Discoidin-type domain from Actinomycetes: point mutants of an 84-residue minibinder

The target was an F5/8 type C domain-containing protein from Actinomycetes, and the sequence used may be one domain of a longer protein. Domains of this family are typically compact beta-sandwiches whose loops often do the recognizing. Every structure and every binding outcome on this page was computed from modelled complexes of target and binder; none was measured.

Target sequence: MTASSHVDVYGAQNAVDGNPNTYWESRNNAFPQTLTVDLGAAKTVKRVVLKLPPAAAWATRTQTLSVLGSTDNSTYNTLKASAGYGFNPSSGNTATVTLPGTSARYLRLTFTGNTGWPAAQLSEVEAYTS

The site was built mostly from target loops: Val7 to Tyr10, the stretch from Asn19 to Glu25, Asn28, Pro53 to Thr60 and Thr115 to Pro118. Arg61 on a neighbouring strand added a positive charge, Asp8 and Glu25 negative ones, and Tyr10, Trp58 and Trp117 broad aromatic surfaces.

Starting binder sequence: QNLNLPGYRRLTVREMYERLRRLAGFVAEYAPEIQRKEFFATLDIVEEAYRAGEESVPLDIYMLAYHFIRNWEEMARELGYPLQ

Predicted starting complex, target first:
Amino acid sequence: MTASSHVDVYGAQNAVDGNPNTYWESRNNAFPQTLTVDLGAAKTVKRVVLKLPPAAAWATRTQTLSVLGSTDNSTYNTLKASAGYGFNPSSGNTATVTLPGTSARYLRLTFTGNTGWPAAQLSEVEAYTS
Amino acid sequence: QNLNLPGYRRLTVREMYERLRRLAGFVAEYAPEIQRKEFFATLDIVEEAYRAGEESVPLDIYMLAYHFIRNWEEMARELGYPLQ
Repeated sequence: MTASSHVDVYGAQNAVDGNPNTYWESRNNAFPQTLTVDLGAAKTVKRVVLKLPPAAAWATRTQTLSVLGSTDNSTYNTLKASAGYGFNPSSGNTATVTLPGTSARYLRLTFTGNTGWPAAQLSEVEAYTS
Repeated sequence: QNLNLPGYRRLTVREMYERLRRLAGFVAEYAPEIQRKEFFATLDIVEEAYRAGEESVPLDIYMLAYHFIRNWEEMARELGYPLQ
């Protein structure tokens, strides 16, 4: 797991630590920001599930992002074009990105906007083959 | 567990409450609606924990509280806004 930036105690490891109550946050006012996940092996990824902490104190926000995939961490292809994704705590603060089922070992999320804070924010990223 | 930074000390519930409370006027006046909503929801939870004598808040609430404190105290200082 690597990220383009992070602040303070909001490091990239928070997005893959299995604890939905911690989150990665990028530097403020510096979009685009990226988060790259190594799946350990090439997999046919059909869904990526993105989470923010489920606490009701979080307000609904839209993050604008694209998903890129790679087998070698060098050449990246777009798997999902940039789009807005709603994160609403009343429905689990979770967004699902459907992918075409391309083989990828590395997934790169590229964030370009957030209506709730001027940085990228993510508590968990999960990849599914179905 | 403690977060992975040298010299980091986790804030007590009292410290979280006192620092969030001092920010309330600034946030009410200057924060965008989404941030203002989150701030006051977070402050309410921390205040309840403080008055109940709790030693901690849930981790996700701690992360929000700490986030507001570090960012909004800095903004207040940069703008010259006096915190009460």

The binder met this site with an N-terminal loop, near target Val9, and with its second and third helices. Substitutions were modelled one at a time on the best design so far, called the template here.

The first mutant put lysine in place of Glu38, on the binder's second helix. Glu38 packed against target Trp58 and Ala59, hydrogen-bonded to the backbone of Ala59 and formed a salt bridge with Arg61. The predicted consequence of the substitution was much weaker binding, and the template stayed. The model could not place the mutant with confidence. A likely reason is charge: lysine would set a positive group against the target's Arg61.

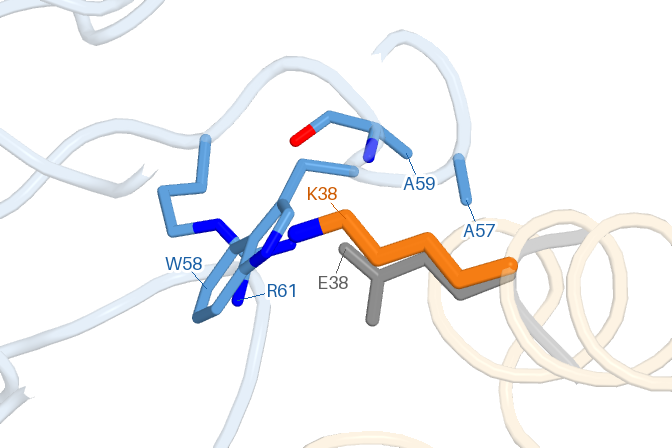
Lysine (orange) in place of the binder's Glu38 (gray), laid onto the earlier design's pose, with target Ala57, Trp58, Ala59 and Arg61 in blue. These views use one predicted model apiece and draw its polar contacts as dashes; some don't hold up in repeat predictions, and the text doesn't count them.

The next mutant had serine in place of Ile61, on the third helix. Ile61 made only slight contact with target Ala55 and Ala57. The predicted change in binding was a large decrease, so the template was unchanged. No reliable pose came out for this mutant either. Serine is smaller and more polar, which probably suits a spot beside two alanines poorly, though such light contacts hardly account for so large a loss.

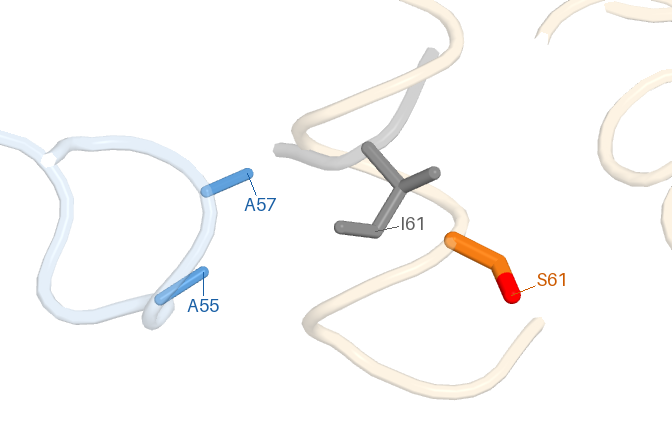
Serine in place of the binder's Ile61, near target Ala55 and Ala57.

Glutamine in place of Arg70 came next. Arg70, on the third helix, packed against target Asp8 and formed a salt bridge with it. Carrying glutamine, the binder was predicted to bind worse than the template, which was kept. Gln70 only grazed Asp8. Glutamine is polar but uncharged, so the loss of the salt bridge is the probable cause.

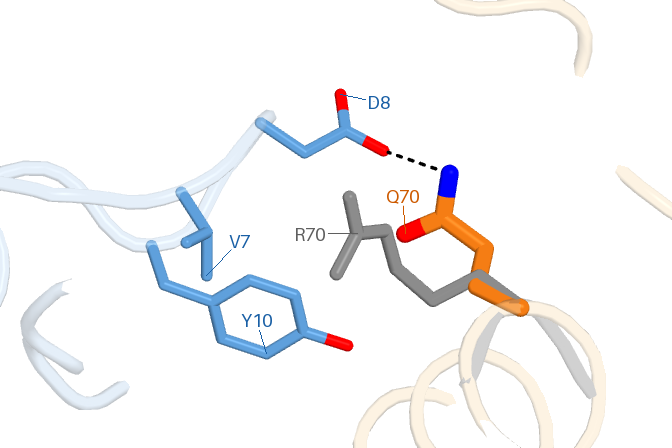
Glutamine in place of the binder's Arg70, with target Val7, Asp8 and Tyr10.

Another mutant carried serine in place of Met63. This third-helix residue packed against target Tyr10, Thr22 and Tyr23, and its backbone hydrogen-bonded to Tyr10. Honestly, the mutant looked like a big step backward in the predictions, and the template stood. Its placement on the target was uncertain. Serine is too short and polar to replace the nonpolar surface methionine offered the two tyrosines, which may be the reason.

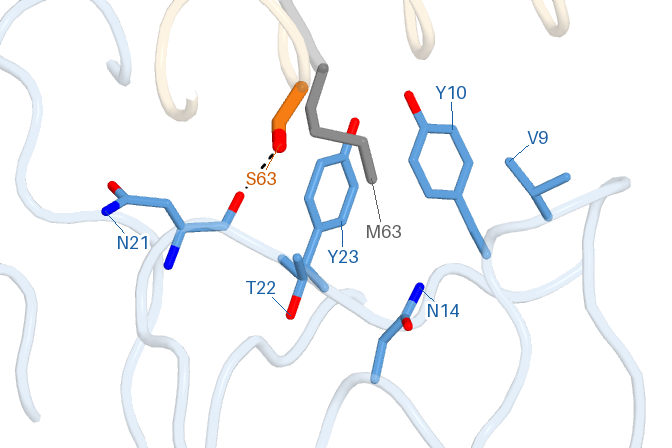
Serine in place of the binder's Met63, with target Val9, Tyr10, Asn14, Asn21, Thr22 and Tyr23.

In the N-terminal loop, asparagine was modelled in place of Leu3, which packed against target Val9. The binder with asparagine was predicted to roughly match the template, and it was not carried forward. Asn3 held no lasting contact with the target. The leucine's contact with Val9 therefore seems to have contributed little by itself.

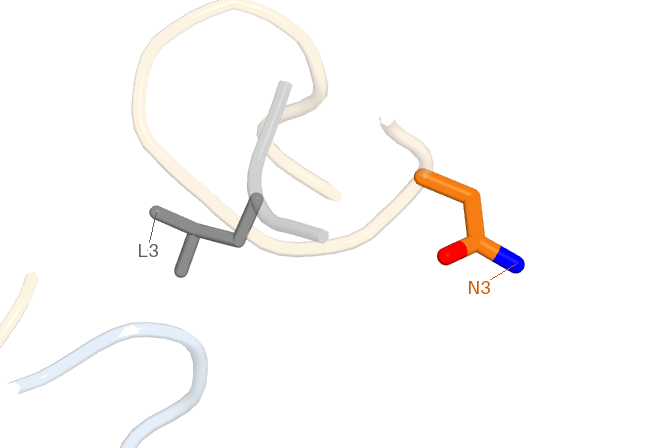
Asparagine in place of the binder's Leu3, with the old binder laid onto the new pose and no target residue close enough to be drawn.

Position 60, on the third helix, was then changed to tyrosine. The original Asp60 packed against target Asn21 and Ala55. The predicted consequence of tyrosine in place of Asp60 was severely weakened binding, and the template remained. The mutant had no dependable pose. Tyrosine is far larger than aspartate, and crowding against Asn21 and Ala55 is a plausible explanation.

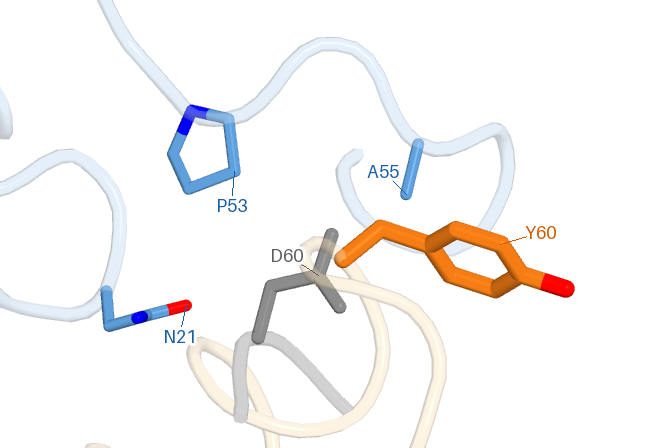
Tyrosine in place of the binder's Asp60, with target Asn21, Pro53 and Ala55.

One position earlier on that helix, arginine was put in place of Leu59, which packed against target Asn21 and Thr22. The predicted change in binding was again a large decrease, leaving the template as it was. The model gave no trustworthy placement. Arginine is longer than leucine and charged, and neither Asn21 nor Thr22 offers a negative charge to pair with it, which may be why it fared badly.

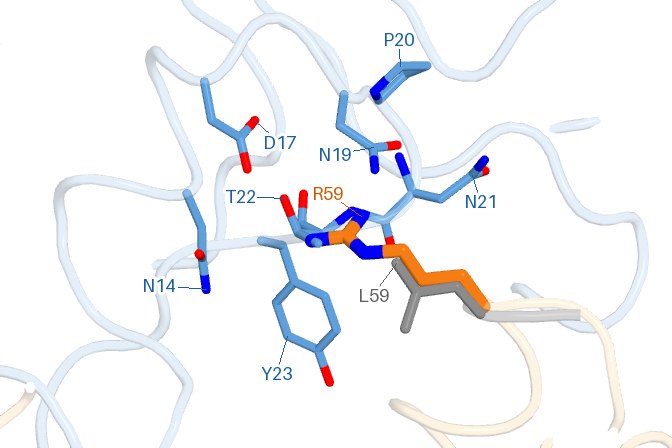
Arginine in place of the binder's Leu59, laid onto the earlier design's pose, with target Asn14, Asp17, Asn19, Pro20, Asn21, Thr22 and Tyr23.

The mutant at position 72 had tyrosine in place of Trp72. The tryptophan, on the third helix, only brushed target Trp117. Carrying tyrosine, the binder was predicted to bind better than the template, and it became the new template. Tyr72 packed properly against Trp117. The smaller aromatic ring probably settled more easily against the target's tryptophan.

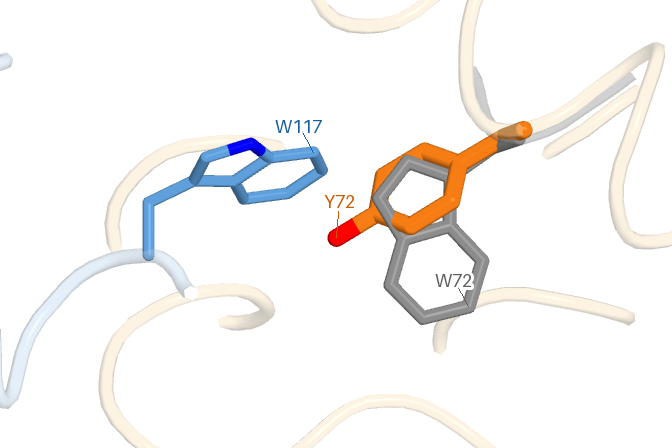
Tyrosine in place of the binder's Trp72, with target Trp117.

With Tyr72 in place, serine was tried in place of Asp60, which still packed against target Asn21 and Ala55. Honestly, this mutant looked like an improvement in the predictions, and serine was carried forward. Ser60 kept its packing on Asn21 but no longer packed on Ala55. The aspartate had no positive partner among its contacts, so removing its charge with a small side chain may have helped.

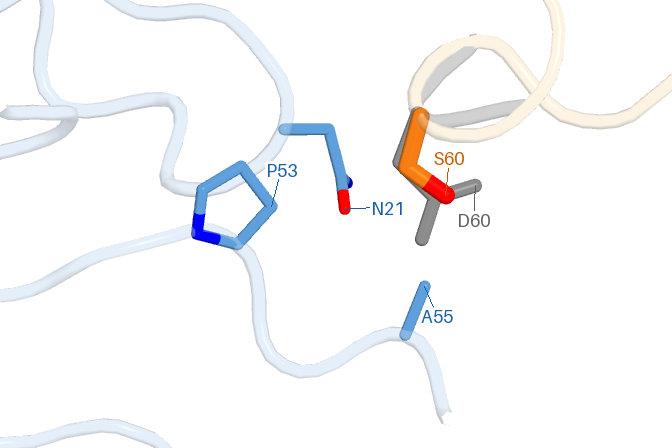
Serine in place of the binder's Asp60, with target Asn21, Pro53 and Ala55.

The following mutant had leucine in place of His67, on the third helix. His67 packed against target Tyr10 and Trp117 and hydrogen-bonded to Glu25, while its backbone hydrogen-bonded to Tyr10. The binder with leucine was predicted to underperform the template badly, so the template stayed. Its pose was not reliable. Leucine cannot hydrogen-bond through its side chain, so the link to Glu25 would be lost.

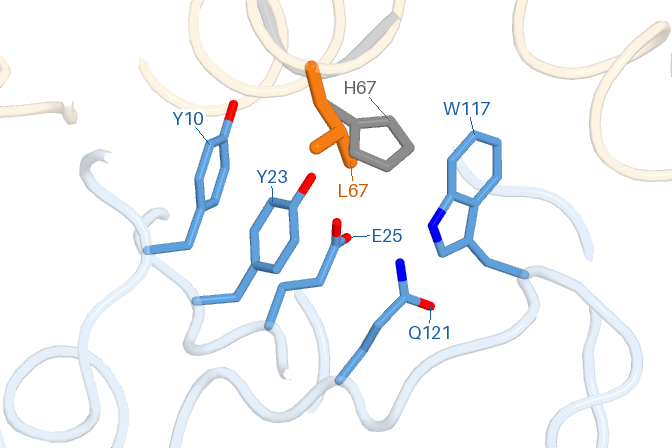
Leucine in place of the binder's His67, laid onto the earlier design's pose, with target Tyr10, Tyr23, Glu25, Trp117 and Gln121.

Tyrosine was also modelled in place of His67, at the same contacts with Tyr10, Trp117 and Glu25. The predicted consequence was much weaker binding, and histidine was retained. The complex could not be modelled with confidence. Tyrosine is aromatic and can hydrogen-bond, so polarity alone does not explain the loss; its larger size is a possible cause.

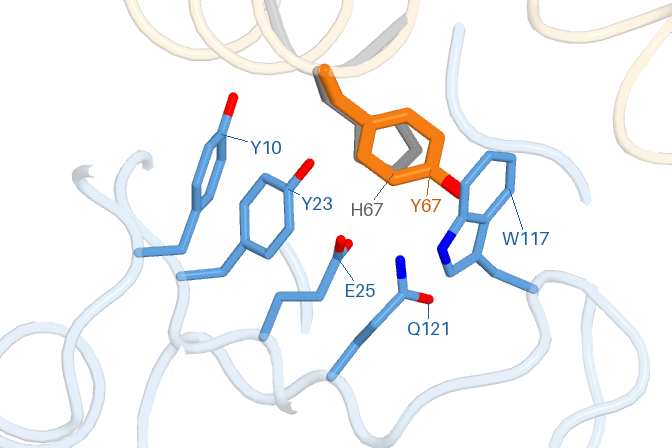
Tyrosine in place of the binder's His67, laid onto the earlier design's pose, with target Tyr10, Tyr23, Glu25, Trp117 and Gln121.

Next door, phenylalanine was put in place of Tyr66, which packed against target Asp8, Val9 and Tyr10 and hydrogen-bonded to Asp8. The predicted change in binding was a large decrease, and the template was kept. Phe66 still packed against all three residues, but the hydrogen bond was gone. Since the two side chains differ only by a hydroxyl, that group was probably what mattered.

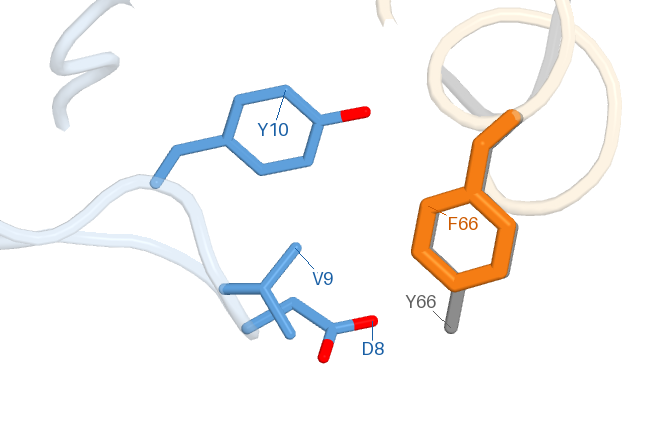
Phenylalanine in place of the binder's Tyr66, with target Asp8, Val9 and Tyr10.

Back in the N-terminal loop, glutamate replaced Leu5, which packed against target Val9. Carrying glutamate, the binder was predicted to bind better than the template, and it took over as template. Glu5 itself had no steady hold on the target, while the binder's Gln1 now packed against Val9. That exchange does not clearly explain the gain.

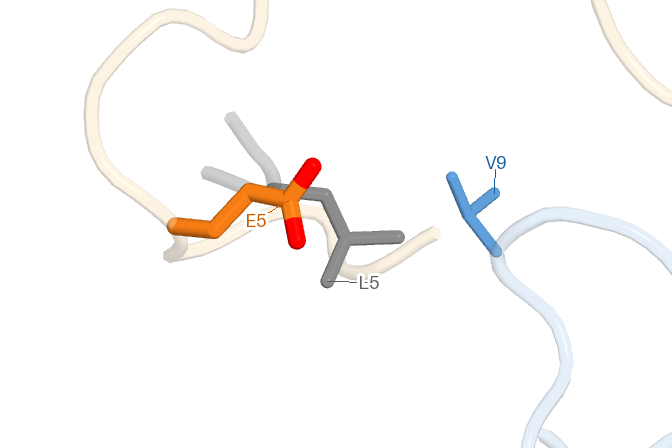
Glutamate in place of the binder's Leu5, with target Val9.

Position 38 was then modelled with tyrosine in place of Glu38, the residue that packed against target Trp58 and Ala59, hydrogen-bonded to the Ala59 backbone and paired with Arg61. Honestly, the tyrosine mutant looked like a large step backward in the predictions, and glutamate stayed. The model did not settle on a credible pose. Tyrosine has no negative charge to offer Arg61, which is the likeliest problem.

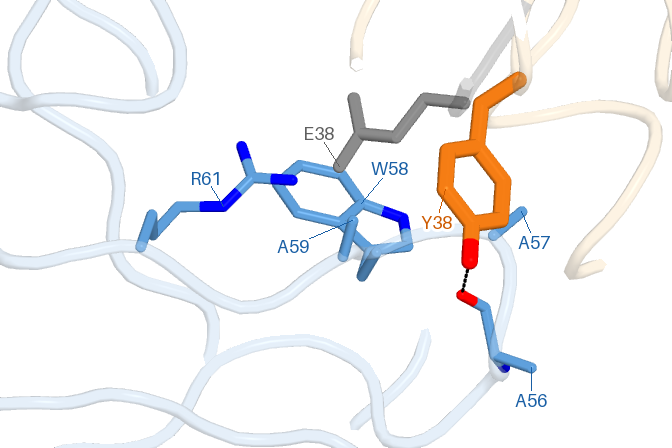
Tyrosine in place of the binder's Glu38, with target Ala56, Ala57, Trp58, Ala59 and Arg61.

Also on the second helix, glutamate was put in place of Gln35, which packed against target Trp117. The binder with this glutamate was predicted to fall far short of the template, which was left unchanged. Confidence in its placement was lacking. The two side chains are nearly the same size, so the added negative charge beside an aromatic surface is the probable fault.

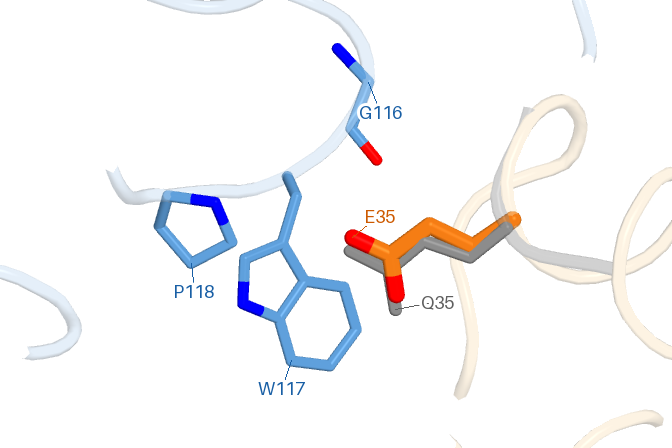
Glutamate in place of the binder's Gln35, laid onto the earlier design's pose, with target Gly116, Trp117 and Pro118.

Another loop mutant had methionine in place of Asn2, which only lightly touched target Val9 and Gln13. The predicted consequence was weaker binding, and the template stood. Met2 packed against Val9, as did Glu5, but the binder's Gln1 and Leu3 lost their packing there. The nonpolar side chain seems to have displaced contacts rather than added to them.

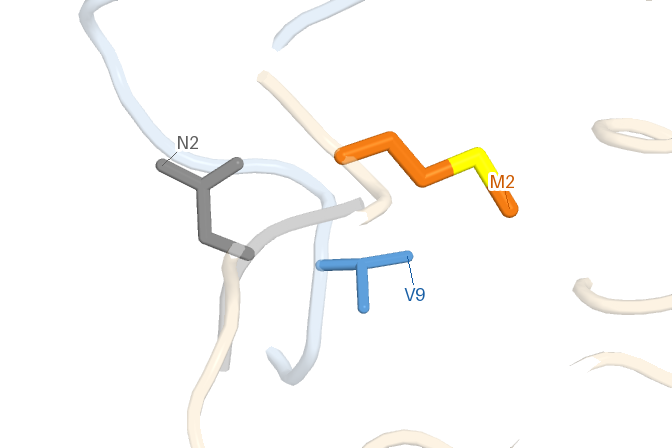
Methionine in place of the binder's Asn2, with the old binder laid onto the new pose and target Val9 shown.

Leucine in place of Asn2 was modelled at the same spot, near Val9 and Gln13. The predicted change in binding was a decrease, so asparagine remained. Leu2 and Glu5 packed against Val9, while Gln1 and Leu3 let go of it. This was the same exchange around one small target residue, again with no apparent benefit.

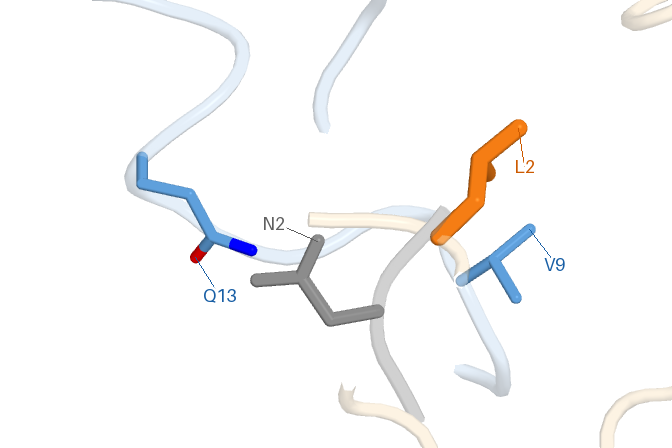
Leucine in place of the binder's Asn2, with target Val9 and Gln13.

At position 61, leucine was put in place of Ile61, which lay lightly against target Ala55 and Ala57. Carrying leucine, the binder was predicted to bind about as well as the template, and the substitution was not adopted. Leu61 kept a slight touch on Ala57 only. Leucine and isoleucine are alike in size and polarity, which fits the small effect.

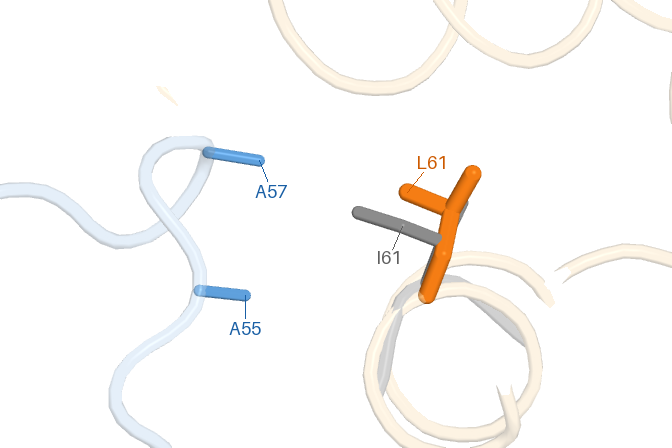
Leucine in place of the binder's Ile61, with target Ala55 and Ala57.

Phenylalanine in place of Glu38 was also modelled, against the same Trp58, Ala59 and Arg61 contacts. Honestly, the phenylalanine mutant looked far worse than the template in the predictions, and glutamate was kept. No firm pose emerged. Phenylalanine can supply neither the charge for Arg61 nor a side-chain hydrogen bond to the Ala59 backbone, a likely reason for the loss.

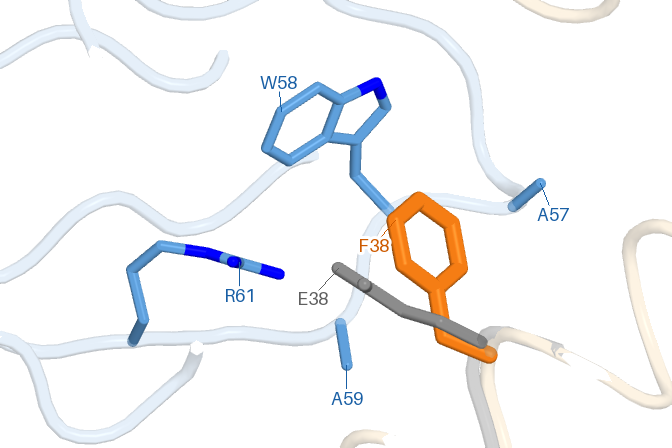
Phenylalanine in place of the binder's Glu38, laid onto the earlier design's pose, with target Ala57, Trp58, Ala59 and Arg61.

The best design overall was the template carrying glutamate at 5, serine at 60 and tyrosine at 72. It was predicted to bind far better than the starting binder, with a confidently modelled interface.

Final binder sequence: QNLNEPGYRRLTVREMYERLRRLAGFVAEYAPEIQRKEFFATLDIVEEAYRAGEESVPLSIYMLAYHFIRNYEEMARELGYPLQ

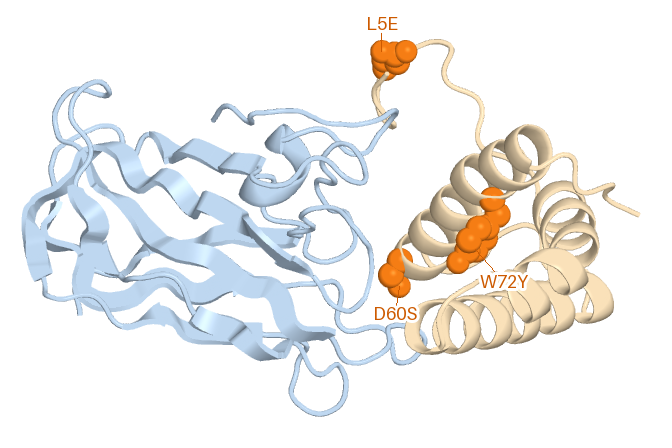
The whole final complex, with the target in pale blue, the binder in pale orange and the side chains that differ from the start as orange spheres.

Taken together, the predictions favor a binder that answers this target's charges precisely. Position 38 needs glutamate facing Arg61 and the Ala59 backbone, since lysine, tyrosine and phenylalanine were all predicted to be much worse. Position 70 favors arginine opposite Asp8, and position 66 favors tyrosine, whose hydroxyl reaches the same aspartate. Position 67 favors histidine between Tyr10, Glu25 and Trp117; neither a nonpolar leucine nor a larger tyrosine replaced it.

Around the target's Trp117, the predictions favor uncharged glutamine at 35 and tyrosine rather than tryptophan at 72. Nonpolar side chains suit positions 59, 61 and 63: arginine at 59 and serine at 61 or 63 were each predicted to cost a great deal, whereas leucine served about as well as isoleucine at 61. Position 60 favors something small and uncharged such as serine, and bulk there is best avoided.

The N-terminal loop near Val9 follows looser rules. Asparagine at 3 was roughly neutral, glutamate at 5 was favored for reasons the contacts leave open, and nonpolar side chains at 2 were predicted to hurt even though they touched the target. Extra contact with Val9 is therefore a poor guide to better binding here.